Side-chain changes in a minibinder for a RelE/ParE family toxin

The target is a bacterial RelE/ParE family toxin from a type II toxin-antitoxin system. Its binding site spans strands, adjoining loops and one helix residue.

Target sequence: MEIRRYTTASGRCPVDEYLDRLQKEERAEVIAVLESLSREGLKTPLVSMRHIDGKLWELRISRTRIFYVVVFGNAMVLLHAYKKQGQKAPHGKIRTALQRMADALT

Starting binder, 88 residues: SAKAMAAGVARLKSEAQTLLAKSKKELKKAIGRDSVKAKLYGRLKDAAKDAVDVLEQAQEKPEQFDNQQVDNIETNLNAVIAEFDGLQ

Predicted structure:
């Protein structure tokens, strides 16, 4: 499965910025799961997923949450990441992810 | 077909519920005895719960799900089940 990262118009990668803020051990754990997703796709057992809205989904890796959309060619586009602070994804995070999904699908 | 997808969702939900129950049981046995196993079974329990929750959504609002999304849930659930079985 191809793993793509959303980049902003200025060339920033918000998911990579999130990963850079994690402690070294936690960052290594998330990166290892993302590498497994690249090799084995959704046959990766240490990740789960939650449906958010329409084509928008959320990967759940330990305390990390990553919004994504699957596009043609079986590619997974990572849109927005945050650390779990409660049971629900915050509305602002979902709104940002939906905006990035719309941009990525054009 | 919508009928075939609904049957598949129900089967997958039953499998996820079974895994959830098994993972809870193994987590309870591991807590306070084996921190490595407790972490692993805790992750499997959380993954099983997420699968139950998304499959409930697919039952309640089937129009929001297509066959590829259900296939993706199945692929991941089968991997989680295989990981659980490998720890037994």
């Amino acid at each position: 499965m191809e793993i793509r990262r959303y980049t902003t118009a200025s060339g920033r990668c918000p998911v990579d910025e999130y990963l850079d803020r994690l402690q070294k051990e936690e960052r290594a754990e998330v990166i290892a799961v993302l590498e497994s997703l690249s090799r084995e796709g959704l046959k990766t057992p240490l990740v789960s997923m939650r449906h958010i809205d329409g084509k928008l989904w959320e990967l759940r890796i330990s305390r990390t949450r990553i919004f994504y959309v699957v596009v043609f060619g079986n590619a997974m586009v990572l849109l927005h990441a945050y650390k779990k602070q409660g049971q629900k994804a915050p509305h602002g995070k979902i709104r940002t992810a939906l905006q990035r999904m719309a941009d990525a699908l054009t | 077909s919508a009928k075939a997808m609904a049957a598949g969702v129900a089967r997958l939900k039953s499998e996820a519920q079974t895994l959830l129950a098994k993972s809870k049981k193994e987590l309870k046995k591991a807590i306070g005895r084996d921190s490595v196993k407790a972490k692993l079974y805790g992750r499997l329990k959380d993954a099983a719960k997420d699968a139950v929750d998304v499959l409930e959504q697919a039952q309640e609002k089937p129009e929001q799900f297509d066959n590829q999304q259900v296939d993706n849930i199945e692929t991941n659930l089968n991997a989680v089940i295989a990981e659980f079985d490998g720890l037994q």

All structures and binding effects described here are computed rather than measured. Each step changes one binder residue in the incumbent, the best design so far, and only improvements carry forward.

Q: Binder Gln69, on helix 3, hydrogen-bonds to the backbone of target Gly54 and rests against target Trp57. What does Gln69→Leu do?

A: The variant is expected to be a much weaker binder. It has no reliable placement on the target, possibly because leucine cannot make the backbone hydrogen bond.

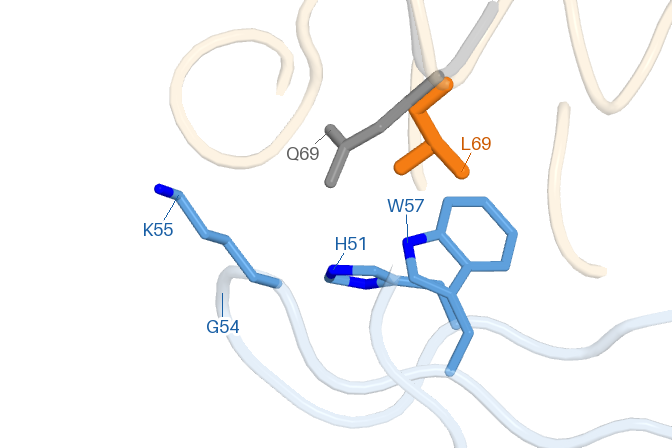
Gln69→Leu overlaid on the earlier pose, with the old side chain gray, the new one orange, and target His51, Gly54, Lys55 and Trp57 blue. In every panel, a dashed line is a polar contact in that particular model; some don't hold up in repeat predictions, and the text doesn't count them.

Q: Binder Asn76, on helix 3, hydrogen-bonds to the target backbone at Leu42, Thr44 and Val47, and touches Leu42 and Met49. How does Asn76→Gln fare?

A: It underperforms in silico, and its pose is uncertain. The amide survives but may no longer line up with the target backbone.

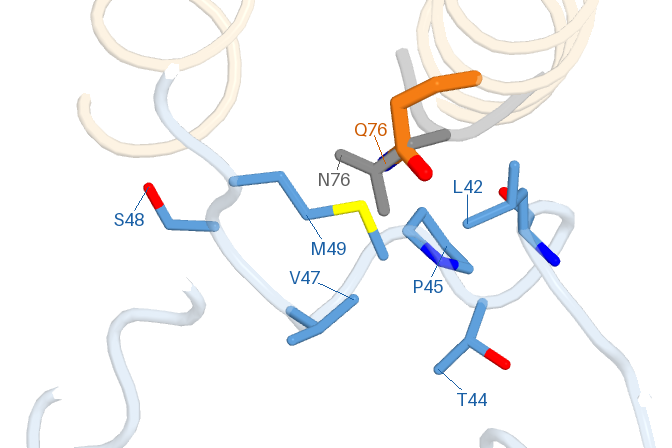
Asn76→Gln with target Leu42, Thr44, Val47 and Met49.

Q: On helix 2, binder Arg43 forms a salt bridge with target Glu29 and lies against target Leu46. What follows from Arg43→Glu?

A: This design is predicted to bind more weakly. The glutamate only grazes Leu46, and reversing the charge probably turns attraction to Glu29 into repulsion.

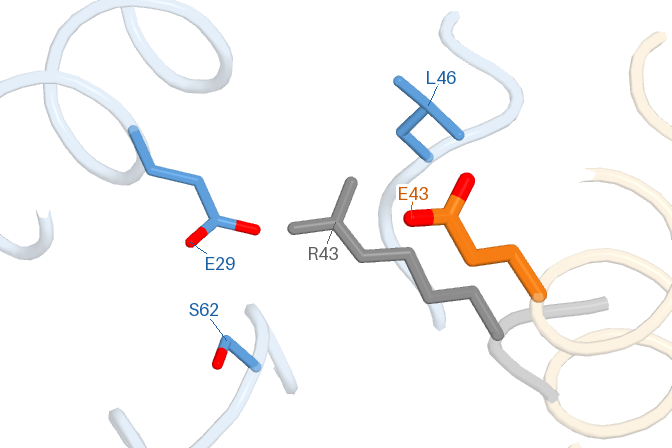
Arg43→Glu with target Glu29, Leu46 and Ser62.

Q: Binder Asn76 holds the target backbone through its amide. What happens with Asn76→Asp?

A: The change is predicted to destabilize the complex severely, and no dependable pose emerges. Aspartate has a similar shape but cannot donate hydrogen bonds, and its charge likely suits backbone carbonyls poorly.

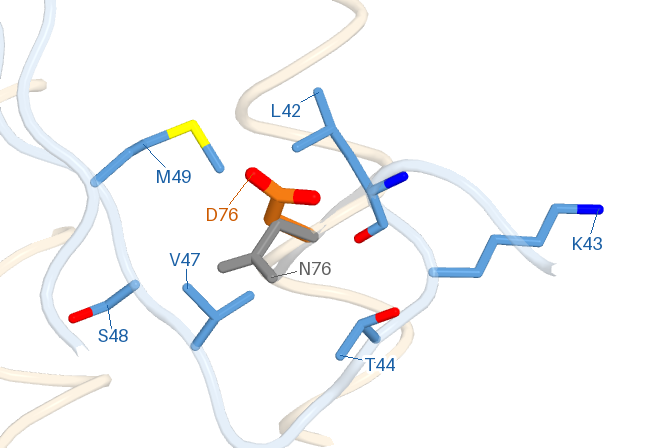
Asn76→Asp overlaid on the earlier pose, with target Leu42, Thr44 and Val47.

Q: Binder Thr75, on helix 3, sits against target loop residues Leu42 and Lys43. What is the effect of Thr75→Trp?

A: The variant underperforms by a wide margin in silico. Its position on the target is unresolved; the bulky indole may not fit beside this loop.

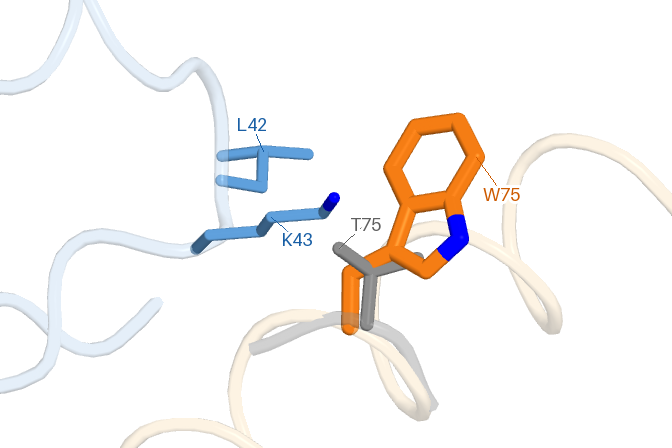
Thr75→Trp overlaid on the earlier pose, with target Leu42 and Lys43.

Q: Binder Asp50, on helix 2, hydrogen-bonds to target Ser48 and forms a salt bridge with target Arg60. How does Asp50→Leu compare?

A: It is predicted to bind far more weakly, with no trustworthy pose. Leucine can supply neither polar interaction, which probably explains the loss.

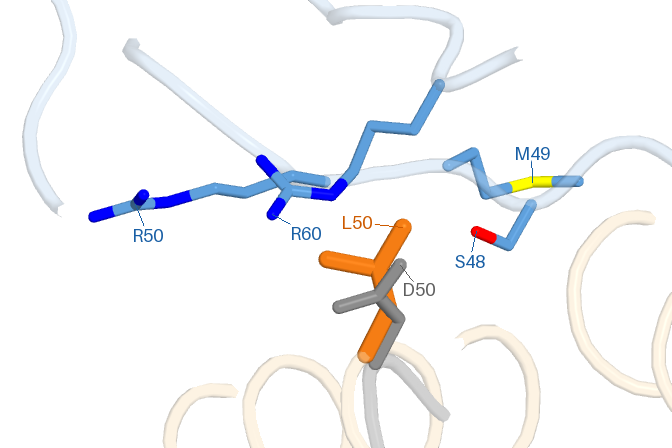
Asp50→Leu overlaid on the earlier pose, with target Ser48, Arg50 and Arg60.

Q: Late in helix 3, binder Glu83 touches target Pro45. What does Glu83→Tyr do?

A: The variant is expected to be a much stronger binder and becomes the incumbent. Tyrosine contacts both Pro45 and Leu46 of the target. An aromatic ring likely suits this nonpolar patch better than a carboxylate does.

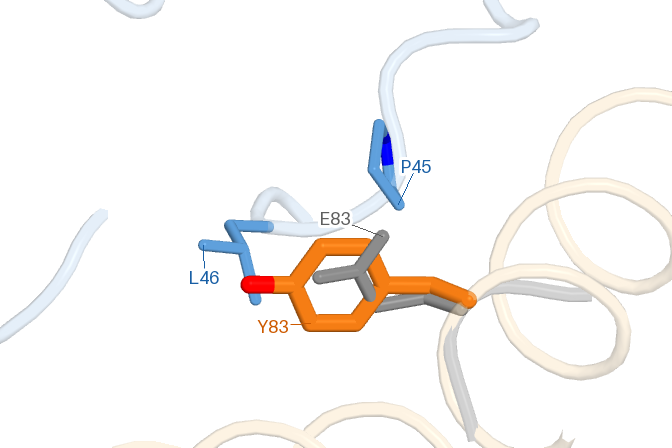
Glu83→Tyr with target Pro45 and Leu46.

Q: Alongside its backbone hydrogen bonds, binder Asn76 touches target Leu42 and Met49. What comes of Asn76→Leu?

A: In silico, it underperforms the incumbent. Leucine merely brushes target Leu42, Val47 and Met49, apparently too little to repay the lost hydrogen bonding.

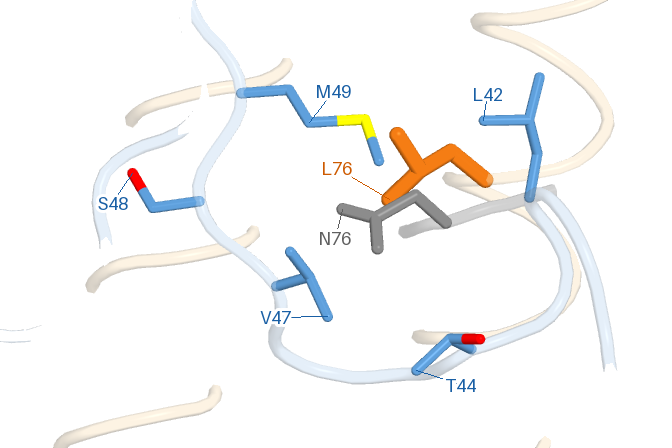
Asn76→Leu with target Leu42, Val47 and Met49.

Q: Binder Ala79, on helix 3, rests against target Lys43. How does Ala79→Ile fare?

A: It is predicted to destabilize the complex greatly. The binder cannot be placed reliably, perhaps because the branched side chain crowds the target loop.

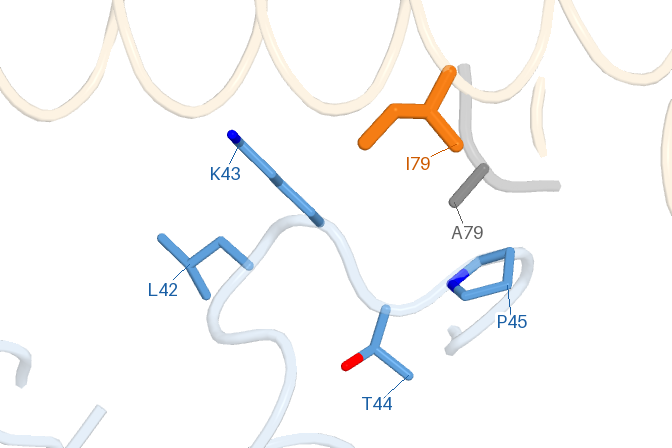
Ala79→Ile with target Leu42, Lys43, Thr44 and Pro45.

Q: Binder Val54, on helix 2, leans on target Trp57. What happens with Val54→Ser?

A: The design is predicted to bind more tightly and takes over as incumbent. Serine keeps the Trp57 contact and hydrogen-bonds to the backbone of target His51, plausibly satisfying an exposed polar group on that strand. New contacts elsewhere may help: binder Ala47 and Gln57 hydrogen-bond to target Ser48 and His51 respectively, and binder Gln64 meets target Gly54.

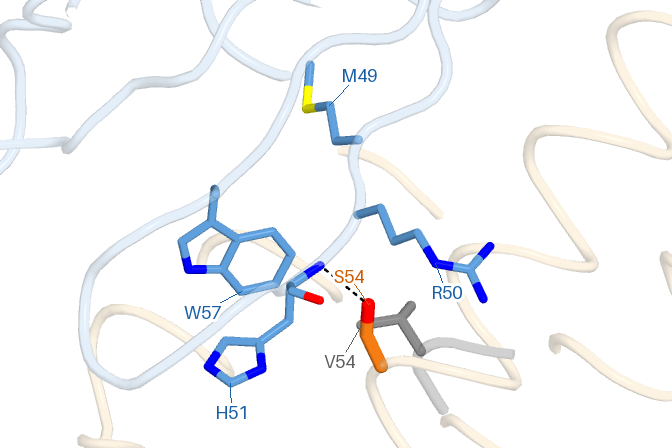
Val54→Ser with target His51 and Trp57.

Q: Phe65, in a binder loop, lies against target His51. What is the effect of Phe65→Lys?

A: A far weaker binder is expected. Lysine finds no lasting partner, and binder Arg43, Ala47 and Ser54 lose their polar links to target Glu29, Ser48 and His51. Replacements, including a salt bridge from binder Lys39 to Glu29, apparently fall short. The ring may help seat the wider interface.

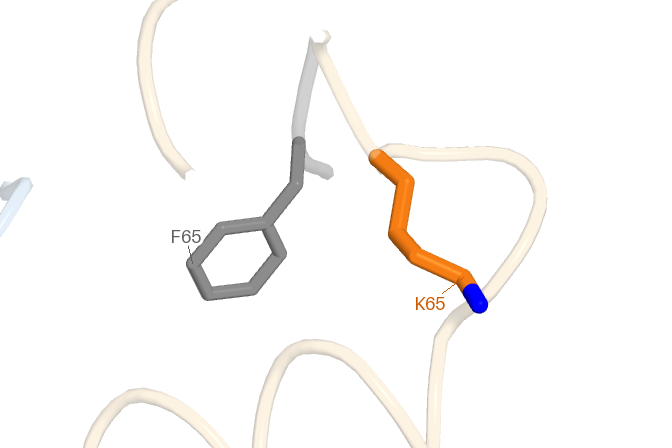
Phe65→Lys with the old binder overlaid on the new pose and no target residue near enough to draw.

Q: What does Phe65→Asp do in place of that same ring against target His51?

A: It underperforms heavily in silico. Aspartate makes no persistent contact, and binder Ser54 leaves target Trp57 while binder Gln69 and Asn72 settle against it. That both charges do poorly suggests the missing ring is the problem.

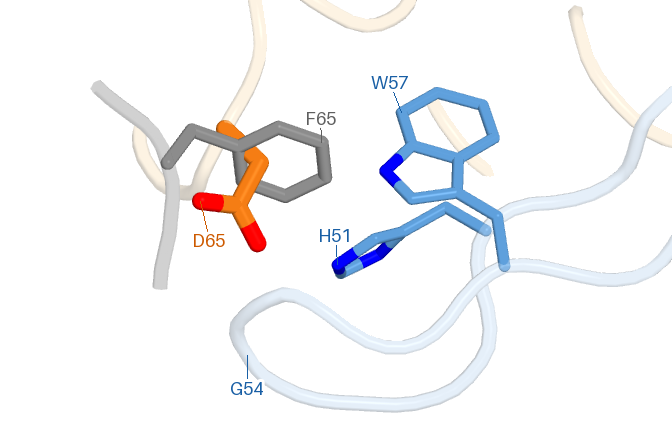
Phe65→Asp with target His51, Gly54 and Trp57.

Q: Binder Asn72, on helix 3, touches target Leu42. How does Asn72→Gly compare?

A: Predicted binding is about the same, so the incumbent stays. Glycine hardly reaches Leu42, and the hydrogen bond from binder Ala47 to target Ser48 disappears, suggesting that neither contact is essential.

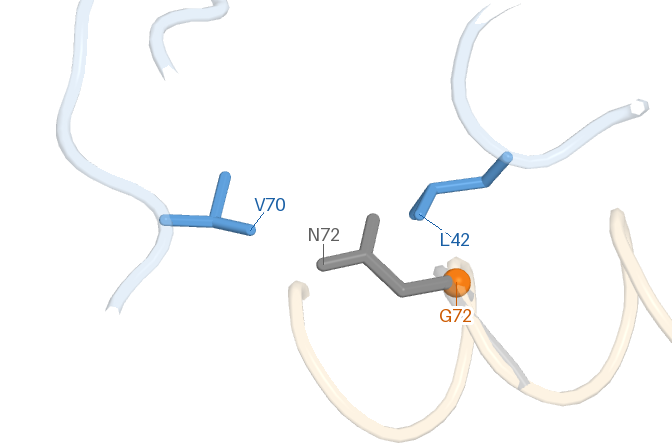
Asn72→Gly with target Leu42 and Val70.

Q: Binder Gln57, on helix 2, rests on target His51 and hydrogen-bonds to its backbone and side chain. What follows from Gln57→Asp?

A: The change is predicted to stabilize the complex and joins the incumbent. Aspartate gives up the backbone bond, keeps the other His51 contacts and adds a salt bridge to target Arg50. Binder Asp66 also pairs with target Lys55, and binder Gln64 shifts from lying against His51 to bonding with the backbone of target Gly54. Better charge matching is the likely benefit.

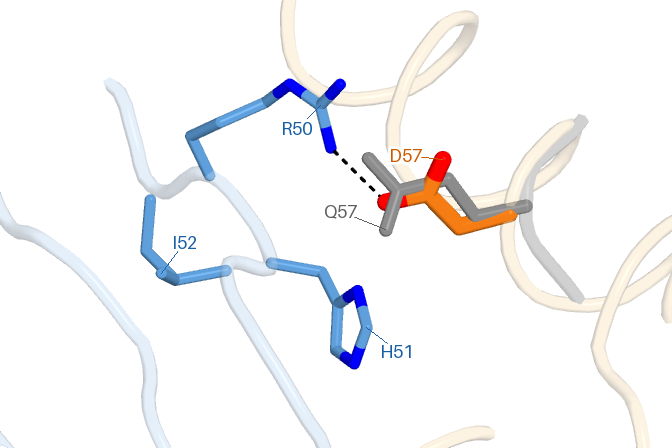
Gln57→Asp with target Arg50, His51 and Ile52.

Q: Binder Ala51, on helix 2, has no consistent contact with the target. What comes of Ala51→Leu?

A: It roughly ties the incumbent in silico and is not kept. Leucine also fails to engage the target, which may be why it matters little, even though binder Asp66 loses its salt bridge to target Lys55.

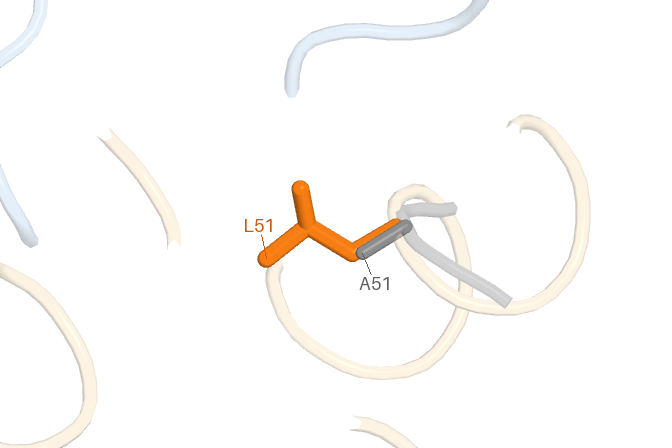
Ala51→Leu, with no target residue near enough to draw.

Q: In the incumbent, Asn76 hydrogen-bonds to the backbone of target Leu42 and Thr44 and touches target Met49. How does Asn76→Tyr fare?

A: It is predicted to bind about as tightly, and asparagine stays. Tyrosine bonds to the backbone of target Val47 and still touches Met49, while binder Thr75 loses contact with target Leu42. A well-placed hydrogen-bond donor seems to matter more here than size.

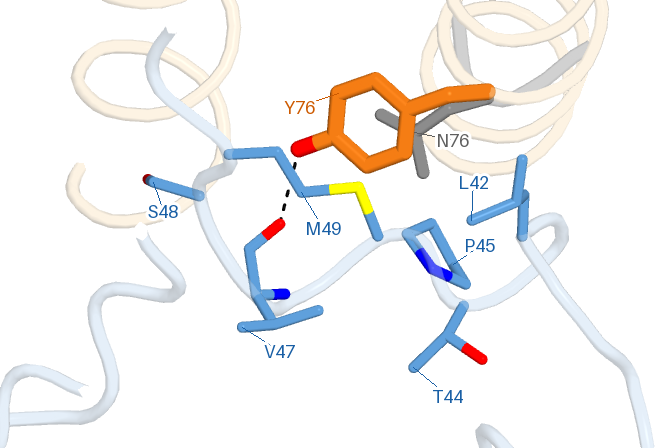
Asn76→Tyr with target Leu42, Thr44, Val47 and Met49.

The best design overall combines Glu83→Tyr, Val54→Ser and Gln57→Asp. Its interface is modelled with confidence, and it is expected to be a much stronger binder than the start.

Final sequence: SAKAMAAGVARLKSEAQTLLAKSKKELKKAIGRDSVKAKLYGRLKDAAKDAVDSLEDAQEKPEQFDNQQVDNIETNLNAVIAYFDGLQ

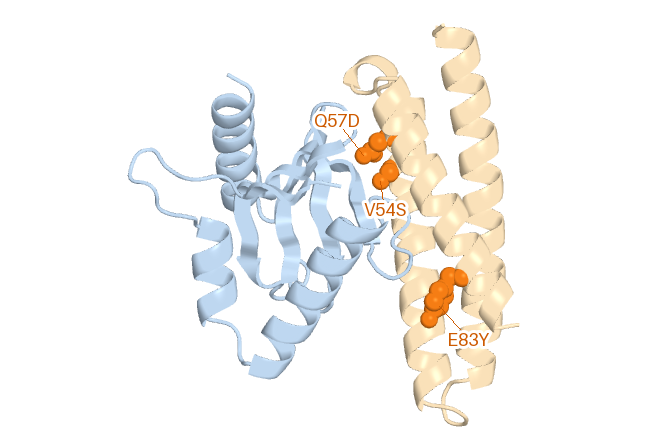
The final complex, with the target pale blue, the binder pale orange and side chains that differ from the start as orange spheres.

Along the target's strands, the predictions favor polar partners on binder helix 2: Asp50 facing target Arg60, Asp57 facing target Arg50, and Ser54 reaching the backbone of target His51. They also favor a positive binder residue at 43 opposite target Glu29, and aromatic rings at binder 65 and 83, against target His51 and the Pro45–Leu46 patch respectively.

Binder position 76 appears to need a donor that meets the target backbone, as asparagine or tyrosine can, while positions 51 and 72 tolerate the changes tried. The predictions argue against added bulk at binder 75 and 79, charge at 65, acids at 43 and 76, and leucine in place of the hydrogen-bonding side chains at 50, 69 and 76.